# Interface replacements in a nanobody against an anti-sigma factor antagonist

Target, a Dactylosporangium anti-sigma factor antagonist: MTSGQQPIRSSVRERTWRNVVNDETVWELTVHRDGRSARLATVGDLDLDSAPKLLTEVAGQLEAGVRELVIDLAGLVFIDSSGLGTLVGCWRRAQQAGATLIVANPGPDVSMTLEITGLDQILPIRHEKQTA

Starting nanobody: QVQLVETGGGLVQPGGSLRLSCTASGFTVRRYMINWVRQAPGKGLEWLSSIRNRRAIKTYADSVKGRFTISRDNAKNTLYLQMNSLQPDDTAVYFCARGNMFGGRPIAHYWGQGTQVTVSS

Structure prediction before any mutation:
Amino acid sequence: MTSGQQPIRSSVRERTWRNVVNDETVWELTVHRDGRSARLATVGDLDLDSAPKLLTEVAGQLEAGVRELVIDLAGLVFIDSSGLGTLVGCWRRAQQAGATLIVANPGPDVSMTLEITGLDQILPIRHEKQTA
Amino acid sequence: QVQLVETGGGLVQPGGSLRLSCTASGFTVRRYMINWVRQAPGKGLEWLSSIRNRRAIKTYADSVKGRFTISRDNAKNTLYLQMNSLQPDDTAVYFCARGNMFGGRPIAHYWGQGTQVTVSS
Repeated sequence: MTSGQQPIRSSVRERTWRNVVNDETVWELTVHRDGRSARLATVGDLDLDSAPKLLTEVAGQLEAGVRELVIDLAGLVFIDSSGLGTLVGCWRRAQQAGATLIVANPGPDVSMTLEITGLDQILPIRHEKQTA
Repeated sequence: QVQLVETGGGLVQPGGSLRLSCTASGFTVRRYMINWVRQAPGKGLEWLSSIRNRRAIKTYADSVKGRFTISRDNAKNTLYLQMNSLQPDDTAVYFCARGNMFGGRPIAHYWGQGTQVTVSS
């Protein structure tokens, strides 16, 4: 008797983009969508190379009707002026669309960059607690 | 328990060479931006060179381009600064630091204790 199970339909959607050089991942972006909420997790660098993809994906999520965005920086180890400008640009686009955007979980290196540049005073920075 | 420990400083004659080492623990050097920075007597911090990410992207201050070379050995979790054509103005305490750059300044959360380099006849 063949199984009668059907695929479980879910509003959850996840896509990952990677830049791989010499078999090593330089940066990664994962977009996880759940209804009208989306989490964009960054890994590695947010610089001239990777920042355009983040902006494109944020814009695409807003166009698709997302109204609660989180840019998760927990895996981010490096950010430069291009990356910082992109975070601000993402936040401004969310405001223009009437959506909320949180910048979450910057590590020590990235937090220090945000603090020195004053962007921690502008961007909504949050440190999320991990559930055990 | 992030630690950075510099070694290899010492006294050299003008025109001489030294290789500094920076051994890291508590993190893997190939994931992060690591910097060489120096402080000459009575002066502020001067950024010299950085290496970052798995591609080993290297950058140098104009004052040391062509004379200094940053490198790393990921298996030993160690960075190096090869310094050639040393002059008395290169006399300083040399630090390695993990952190980012902004406006040409190192903004580093983790620093080594430094190693003295003295260039004198």

The site combined acidic and hydrophobic surfaces. In the nanobody's CDR1 and CDR2, R30 and R54 formed salt bridges with target E24, and R52 with target D45 and D47, while Y32 and M33 lay against target loop residues V77 and F78, respectively. CDR3 covered a helical surface including target L84, P108, D109, T113, I116 and T117.

Numbering is sequential along each chain, without an antibody scheme, and residues not marked as the target's belong to the nanobody. All structures and outcomes were predicted computationally, and none was checked by experiment.

## Round 1

R55→P in CDR2 with A108→S in CDR3 was predicted to impair binding relative to the starting design. Proline lost the arginine's contacts with target strand residues V21 and V26, while position 108 still only grazed target M112. Lost packing or a constrained backbone may have been responsible.

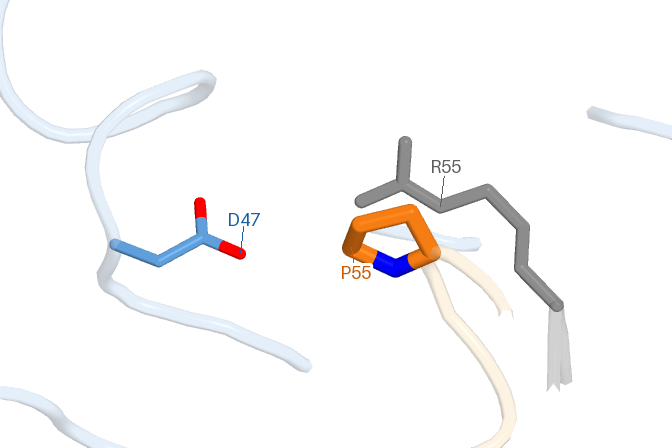
R55→P near target D47, with the old binder superimposed on the new pose (old side chain gray, new orange, target residues blue). Dashes in these pictures mark polar contacts in a single prediction; the text counts only contacts that most of the models share.

## Round 2

Predicted affinity was lower with M33→W in CDR1 and I107→F in CDR3. Tryptophan still met target F78, while phenylalanine kept target I116 but lost target T113. Either ring may have been too bulky.

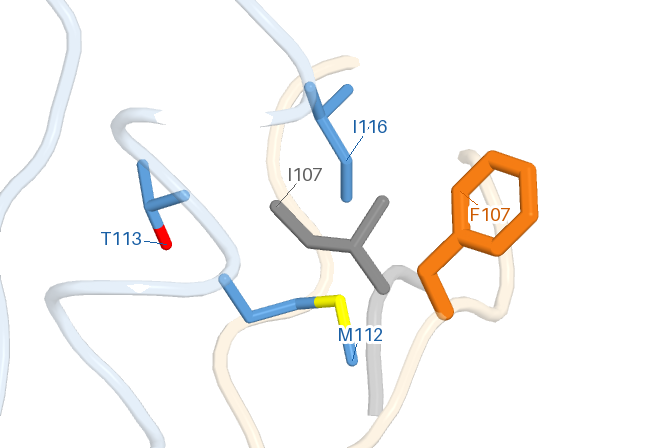
I107→F with target M112, T113 and I116.

## Round 3

M33→I with I107→V left predicted binding about the same, and the starting design remained the current lead. Isoleucine retained target F78, valine exchanged target T113 and I116 for target M112, and N100 lost its hydrogen bond to target T113. Compact aliphatic residues appeared tolerable here.

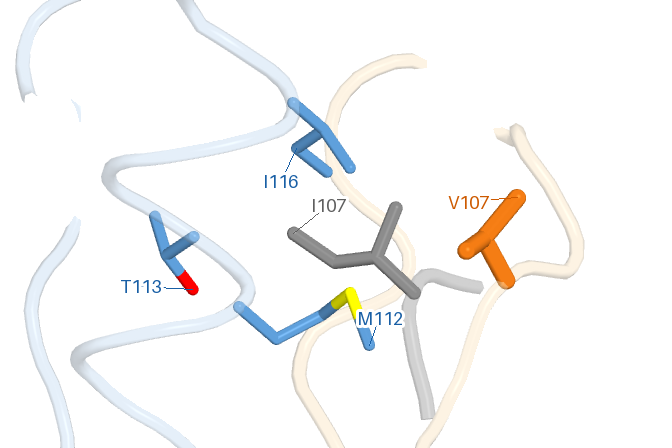
I107→V with target M112, T113 and I116.

## Round 4

The CDR3 replacements R98→W and I107→V were predicted to diminish binding greatly. The complex could not be modelled reliably, leaving the new contacts unknown. Since valine had been tolerated in round 3, suspicion fell on tryptophan, which cannot reproduce the R98 salt bridge to target D109.

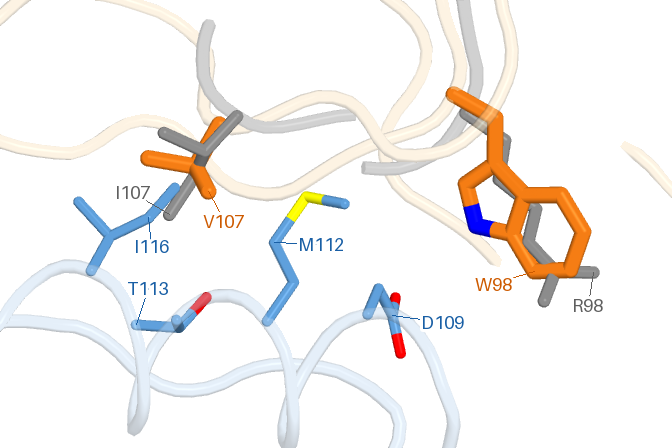
R98→W and I107→V with target D109, M112, T113 and I116.

## Round 5

R30→K in CDR1 with H109→R in CDR3 was predicted to improve binding, and this design became the current lead. Lysine preserved the salt bridge to target E24, arginine stayed against target P108, and I107 shifted from target T113 to target M112. Added positive charge near target D109 may have helped, although the contacts did not establish a cause.

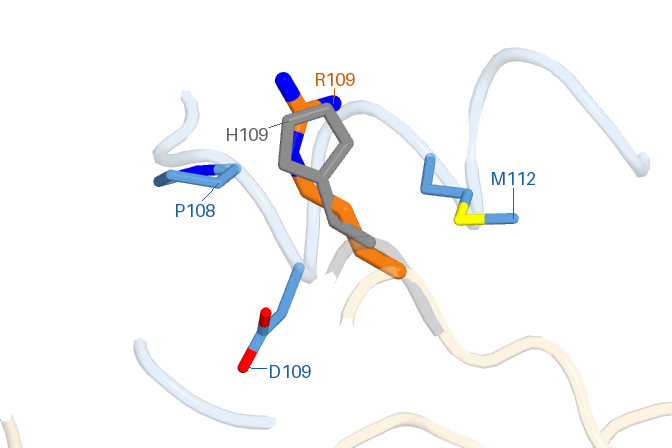
H109→R with target P108, D109 and M112.

## Round 6

Predicted binding was weaker after F102→Q and A108→I in CDR3. Phenylalanine had rested on target L84 and T117, whereas polar glutamine found no lasting partner, suggesting a loss of hydrophobic burial. Position 108 remained marginal. The N100 hydrogen bond to target T113 and a Y110 contact with target P108 also disappeared, though I107 regained target T113.

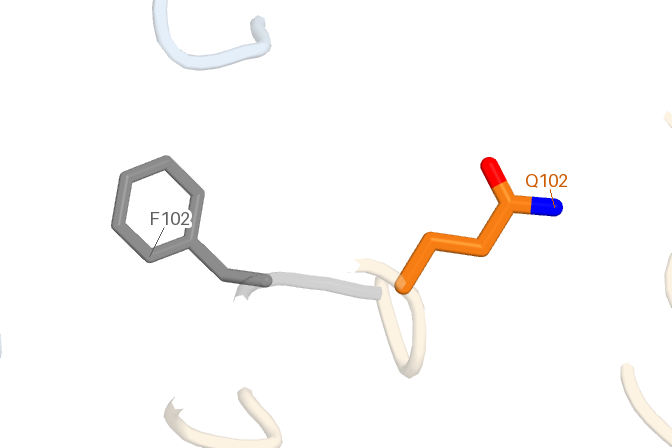
F102→Q, with the old binder superimposed on the new pose and no target residue near enough to draw.

## Round 7

K30→H with R55→F was predicted to destabilize the complex severely. Histidine lost the salt bridge to target E24, while phenylalanine maintained contact with target V21 and V26. Both replacements removed positive charge, plausibly a cost beside this acidic surface.

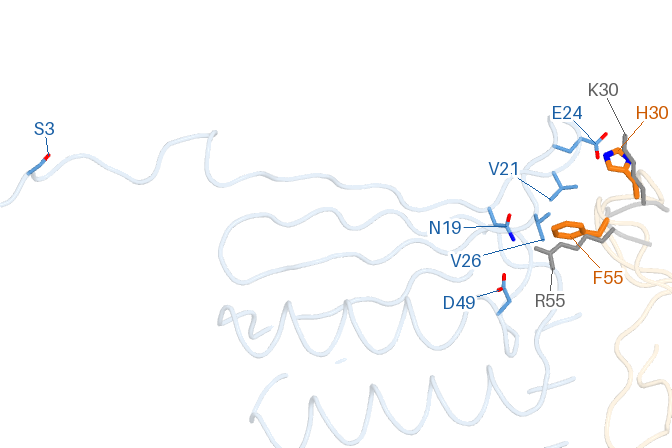
K30→H and R55→F with target residues including V21, E24, V26 and D49.

## Round 8

With K30→S and F102→L, predicted affinity was essentially unchanged, and the current lead was retained. Serine only brushed target E24, and leucine lightly touched target S81, L84, T113 and T117. The K30 salt bridge therefore seemed dispensable, unless leucine compensated for its loss.

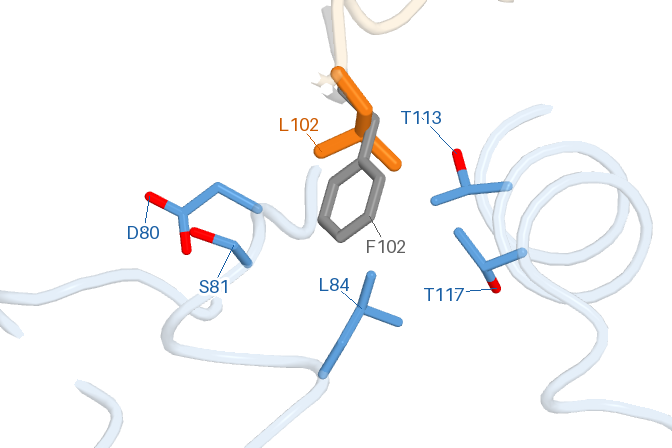
F102→L with target D80, S81, L84, T113 and T117.

## Round 9

M33→P in CDR1 and N100→M in CDR3 were together predicted to boost binding, and both were carried forward. Each position kept its contact with target F78. Methionine gave up the hydrogen bond to target T113 but reached target I79, D109 and V110. Its flexible, nonpolar chain may have filled this space better, while proline may have stiffened CDR1.

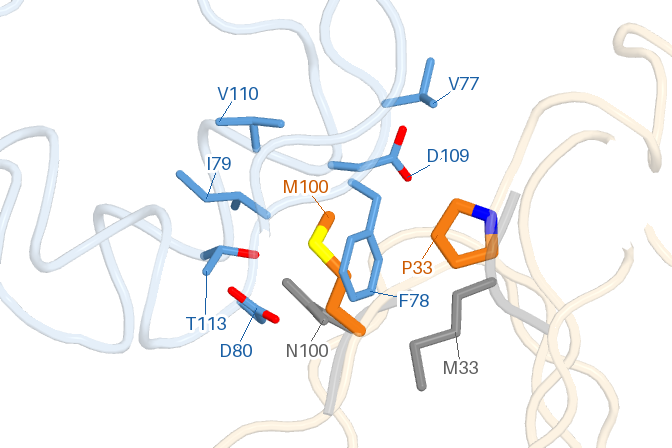
N100→M and M33→P with target residues including F78, I79, D109 and V110.

## Round 10

N53→G in CDR2 with the reversion M100→N gave lower predicted affinity. Glycine lost the hydrogen bond and packing with target D45. N100 recovered its hydrogen bond to target T113 but surrendered methionine's broader contacts. Either loss could have mattered.

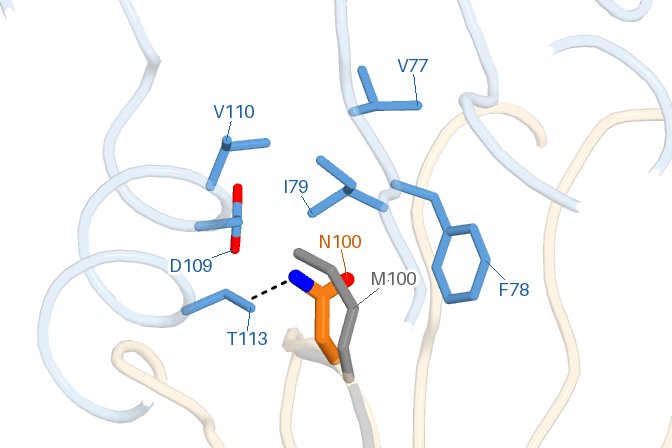
M100→N with target residues including F78, I79, V110 and T113.

## Round 11

Predicted binding was far weaker with R52→V in CDR2 and M100→F, and no trustworthy pose emerged. Valine could not replace the R52 salt bridges to target D45 and D47, and a rigid ring may not have fitted the space that methionine occupied.

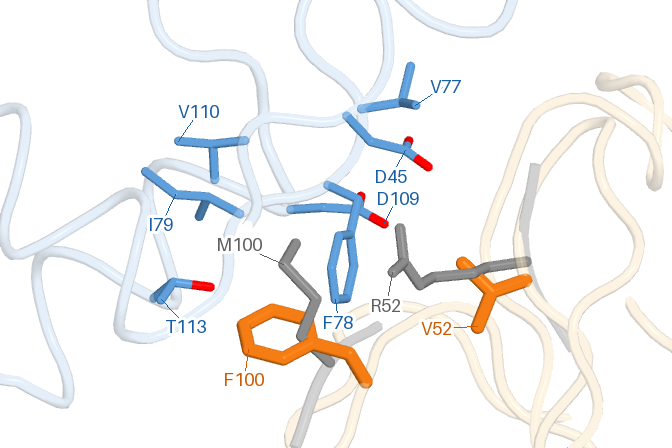
R52→V and M100→F with target residues including D45, F78, I79 and V110.

## Round 12

P33→Y with R54→A in CDR2 was predicted to diminish binding. Tyrosine stayed against target F78, and alanine still touched target E24 but lost the salt bridge, a plausible cost. Elsewhere, F102 exchanged target S81 and L84 for target I116, and N53 gained target V26, suggesting a shifted fit.

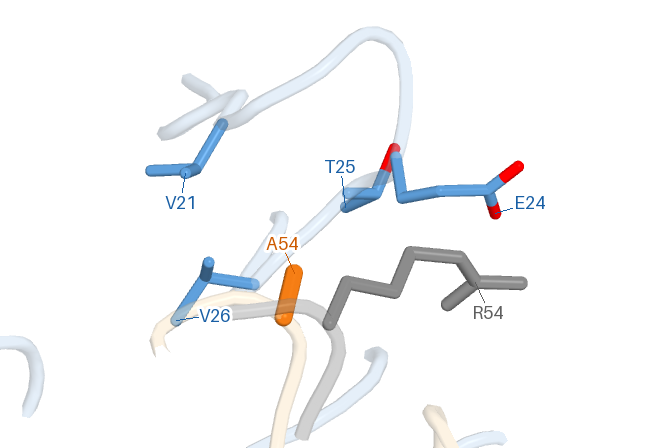
R54→A with target V21, E24, T25 and V26.

## Round 13

Combining P33→F with F102→L was predicted to impair binding severely. In the current lead, F102 contacted target I79, D80, S81, L84, T113 and T117; leucine merely skimmed target T117. Because leucine had been tolerated in round 8, the ring at position 33 may have disturbed the fit, despite still meeting target F78.

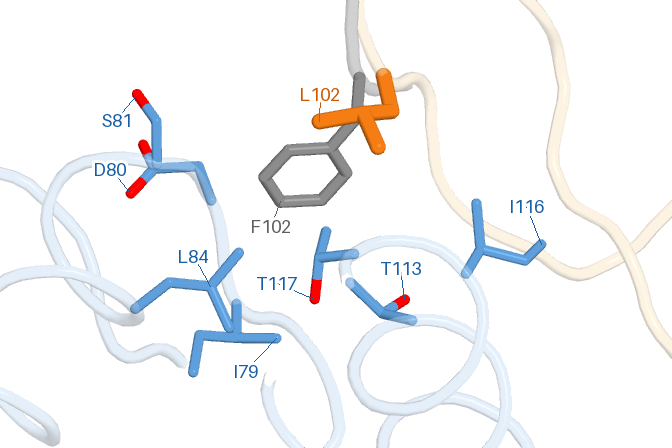
F102→L with target residues including D80, S81, L84 and T117.

## Round 14

N53→D with A108→L was predicted to destabilize the complex. A hydrogen bond to target D45 gave way to a close approach of negative charges, probably repulsive. L108 hardly engaged target M112. A new R55 salt bridge to target D45 and an I107 contact with target T113 apparently did not compensate.

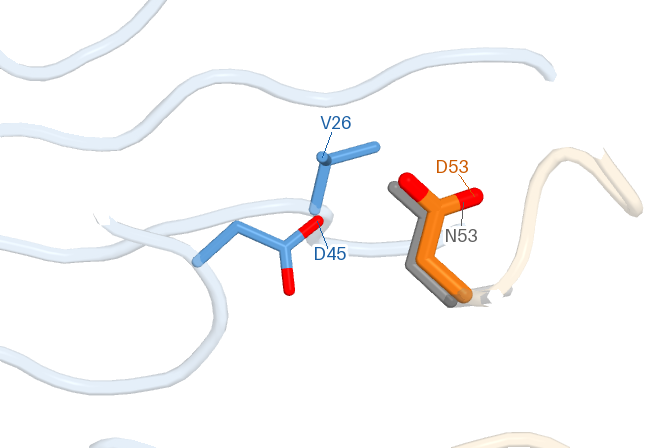
N53→D with target V26 and D45.

## Round 15

Predicted affinity was much lower after R52→Y and F102→Y. Y52 kept target F78 but lost the salt bridges to target D45 and D47, and Y102 retained only target L84 and T117. R54 also lost its bridge to target E24. Although R55 now paired with target D47 and D49, this seemed a poor substitute for the original charge network.

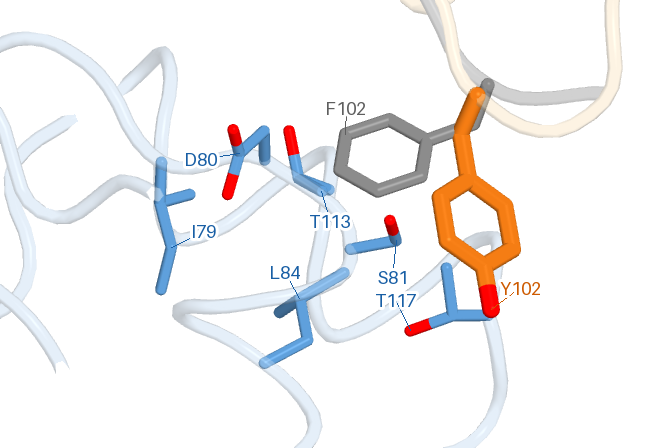
F102→Y with target residues including D80, L84, T113 and T117.

## Round 16

Predicted binding was stronger with M101→V and F102→L in CDR3, and this design became the current lead. Neither residue at position 101 made a persistent target contact, and leucine kept only target D80 from phenylalanine's wider footprint. The contacts did not explain the gain; an effect on loop conformation was possible.

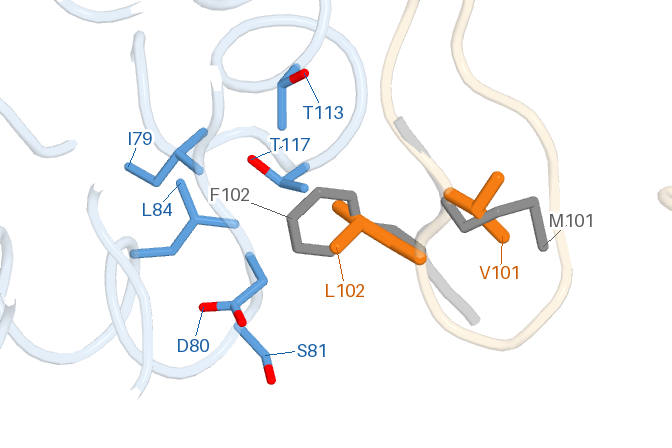
M101→V and F102→L with target residues including D80, S81, L84 and T117.

## Round 17

L102→S with R109→G was predicted to diminish binding sharply. Serine lost target D80. Arginine had hydrogen-bonded to the backbone of target P108 and lain against target P108 and M112, whereas glycine scarcely reached the latter. M100 also lost target I79, and Y110 lost target P108, suggesting that the smaller residues loosened CDR3 more widely.

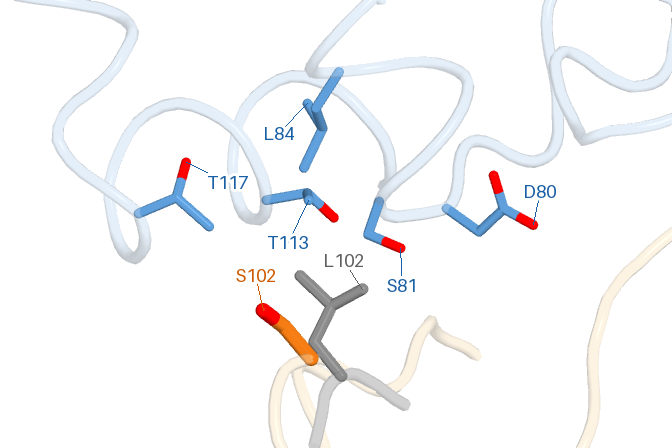
L102→S with target D80, S81, L84, T113 and T117.

## Round 18

M100→H with I107→F was predicted to impair binding. Histidine hydrogen-bonded to target T113 and the backbone of target I79 but lost target V110. Phenylalanine kept target I116 without target M112, and L102 moved from target D80 to target T113. The new polar bonds apparently did not offset the lost nonpolar packing.

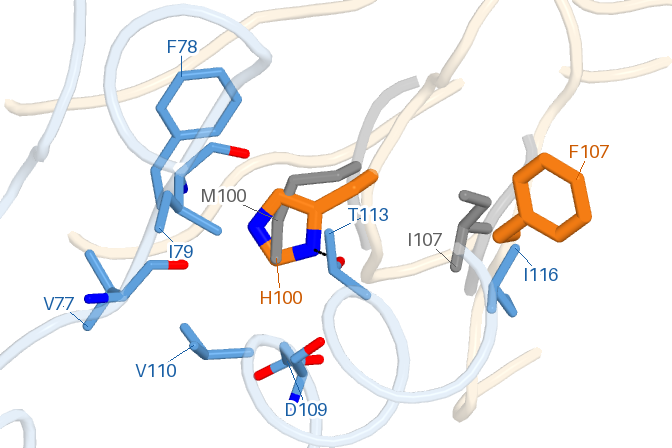
M100→H and I107→F with target residues including F78, I79, T113 and I116.

## The best design

The best design came from round 16 and carried R30→K, M33→P, N100→M, M101→V, F102→L and H109→R. Its predicted binding was far stronger than that of the starting nanobody, and its interface was modelled with confidence.

Final sequence: QVQLVETGGGLVQPGGSLRLSCTASGFTVKRYPINWVRQAPGKGLEWLSSIRNRRAIKTYADSVKGRFTISRDNAKNTLYLQMNSLQPDDTAVYFCARGMVLGGRPIARYWGQGTQVTVSS

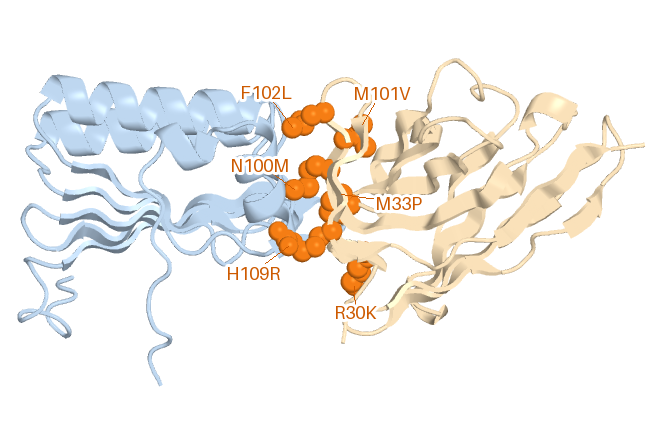
The final complex, with the target pale blue, the nanobody pale orange and side chains that differ from the start as orange spheres.

## What the predictions favored

Because replacements came in pairs, preferences at single positions remained inferences. Against the acidic surface, the predictions favored positive charge: R52 for target D45 and D47, R54 for target E24, and R98 for target D109. Neutral, hydrogen-bonding N53 suited target D45, and R55 lay over target V21 and V26. K30 also paired with target E24 but appeared less essential.

Around target F78, the predictions favored a nonaromatic residue such as proline at 33 and flexible, hydrophobic methionine at 100. Along the helical surface, they favored leucine or phenylalanine at 102, an aliphatic residue at 107, and arginine at 109 against target P108 and M112. Position 108 offered little contact.

The changes to avoid were those that accompanied weaker predicted binding: removing interface arginines, placing an acid beside target D45, introducing aromatic rings at 33, 100 or 107, and making position 102 polar.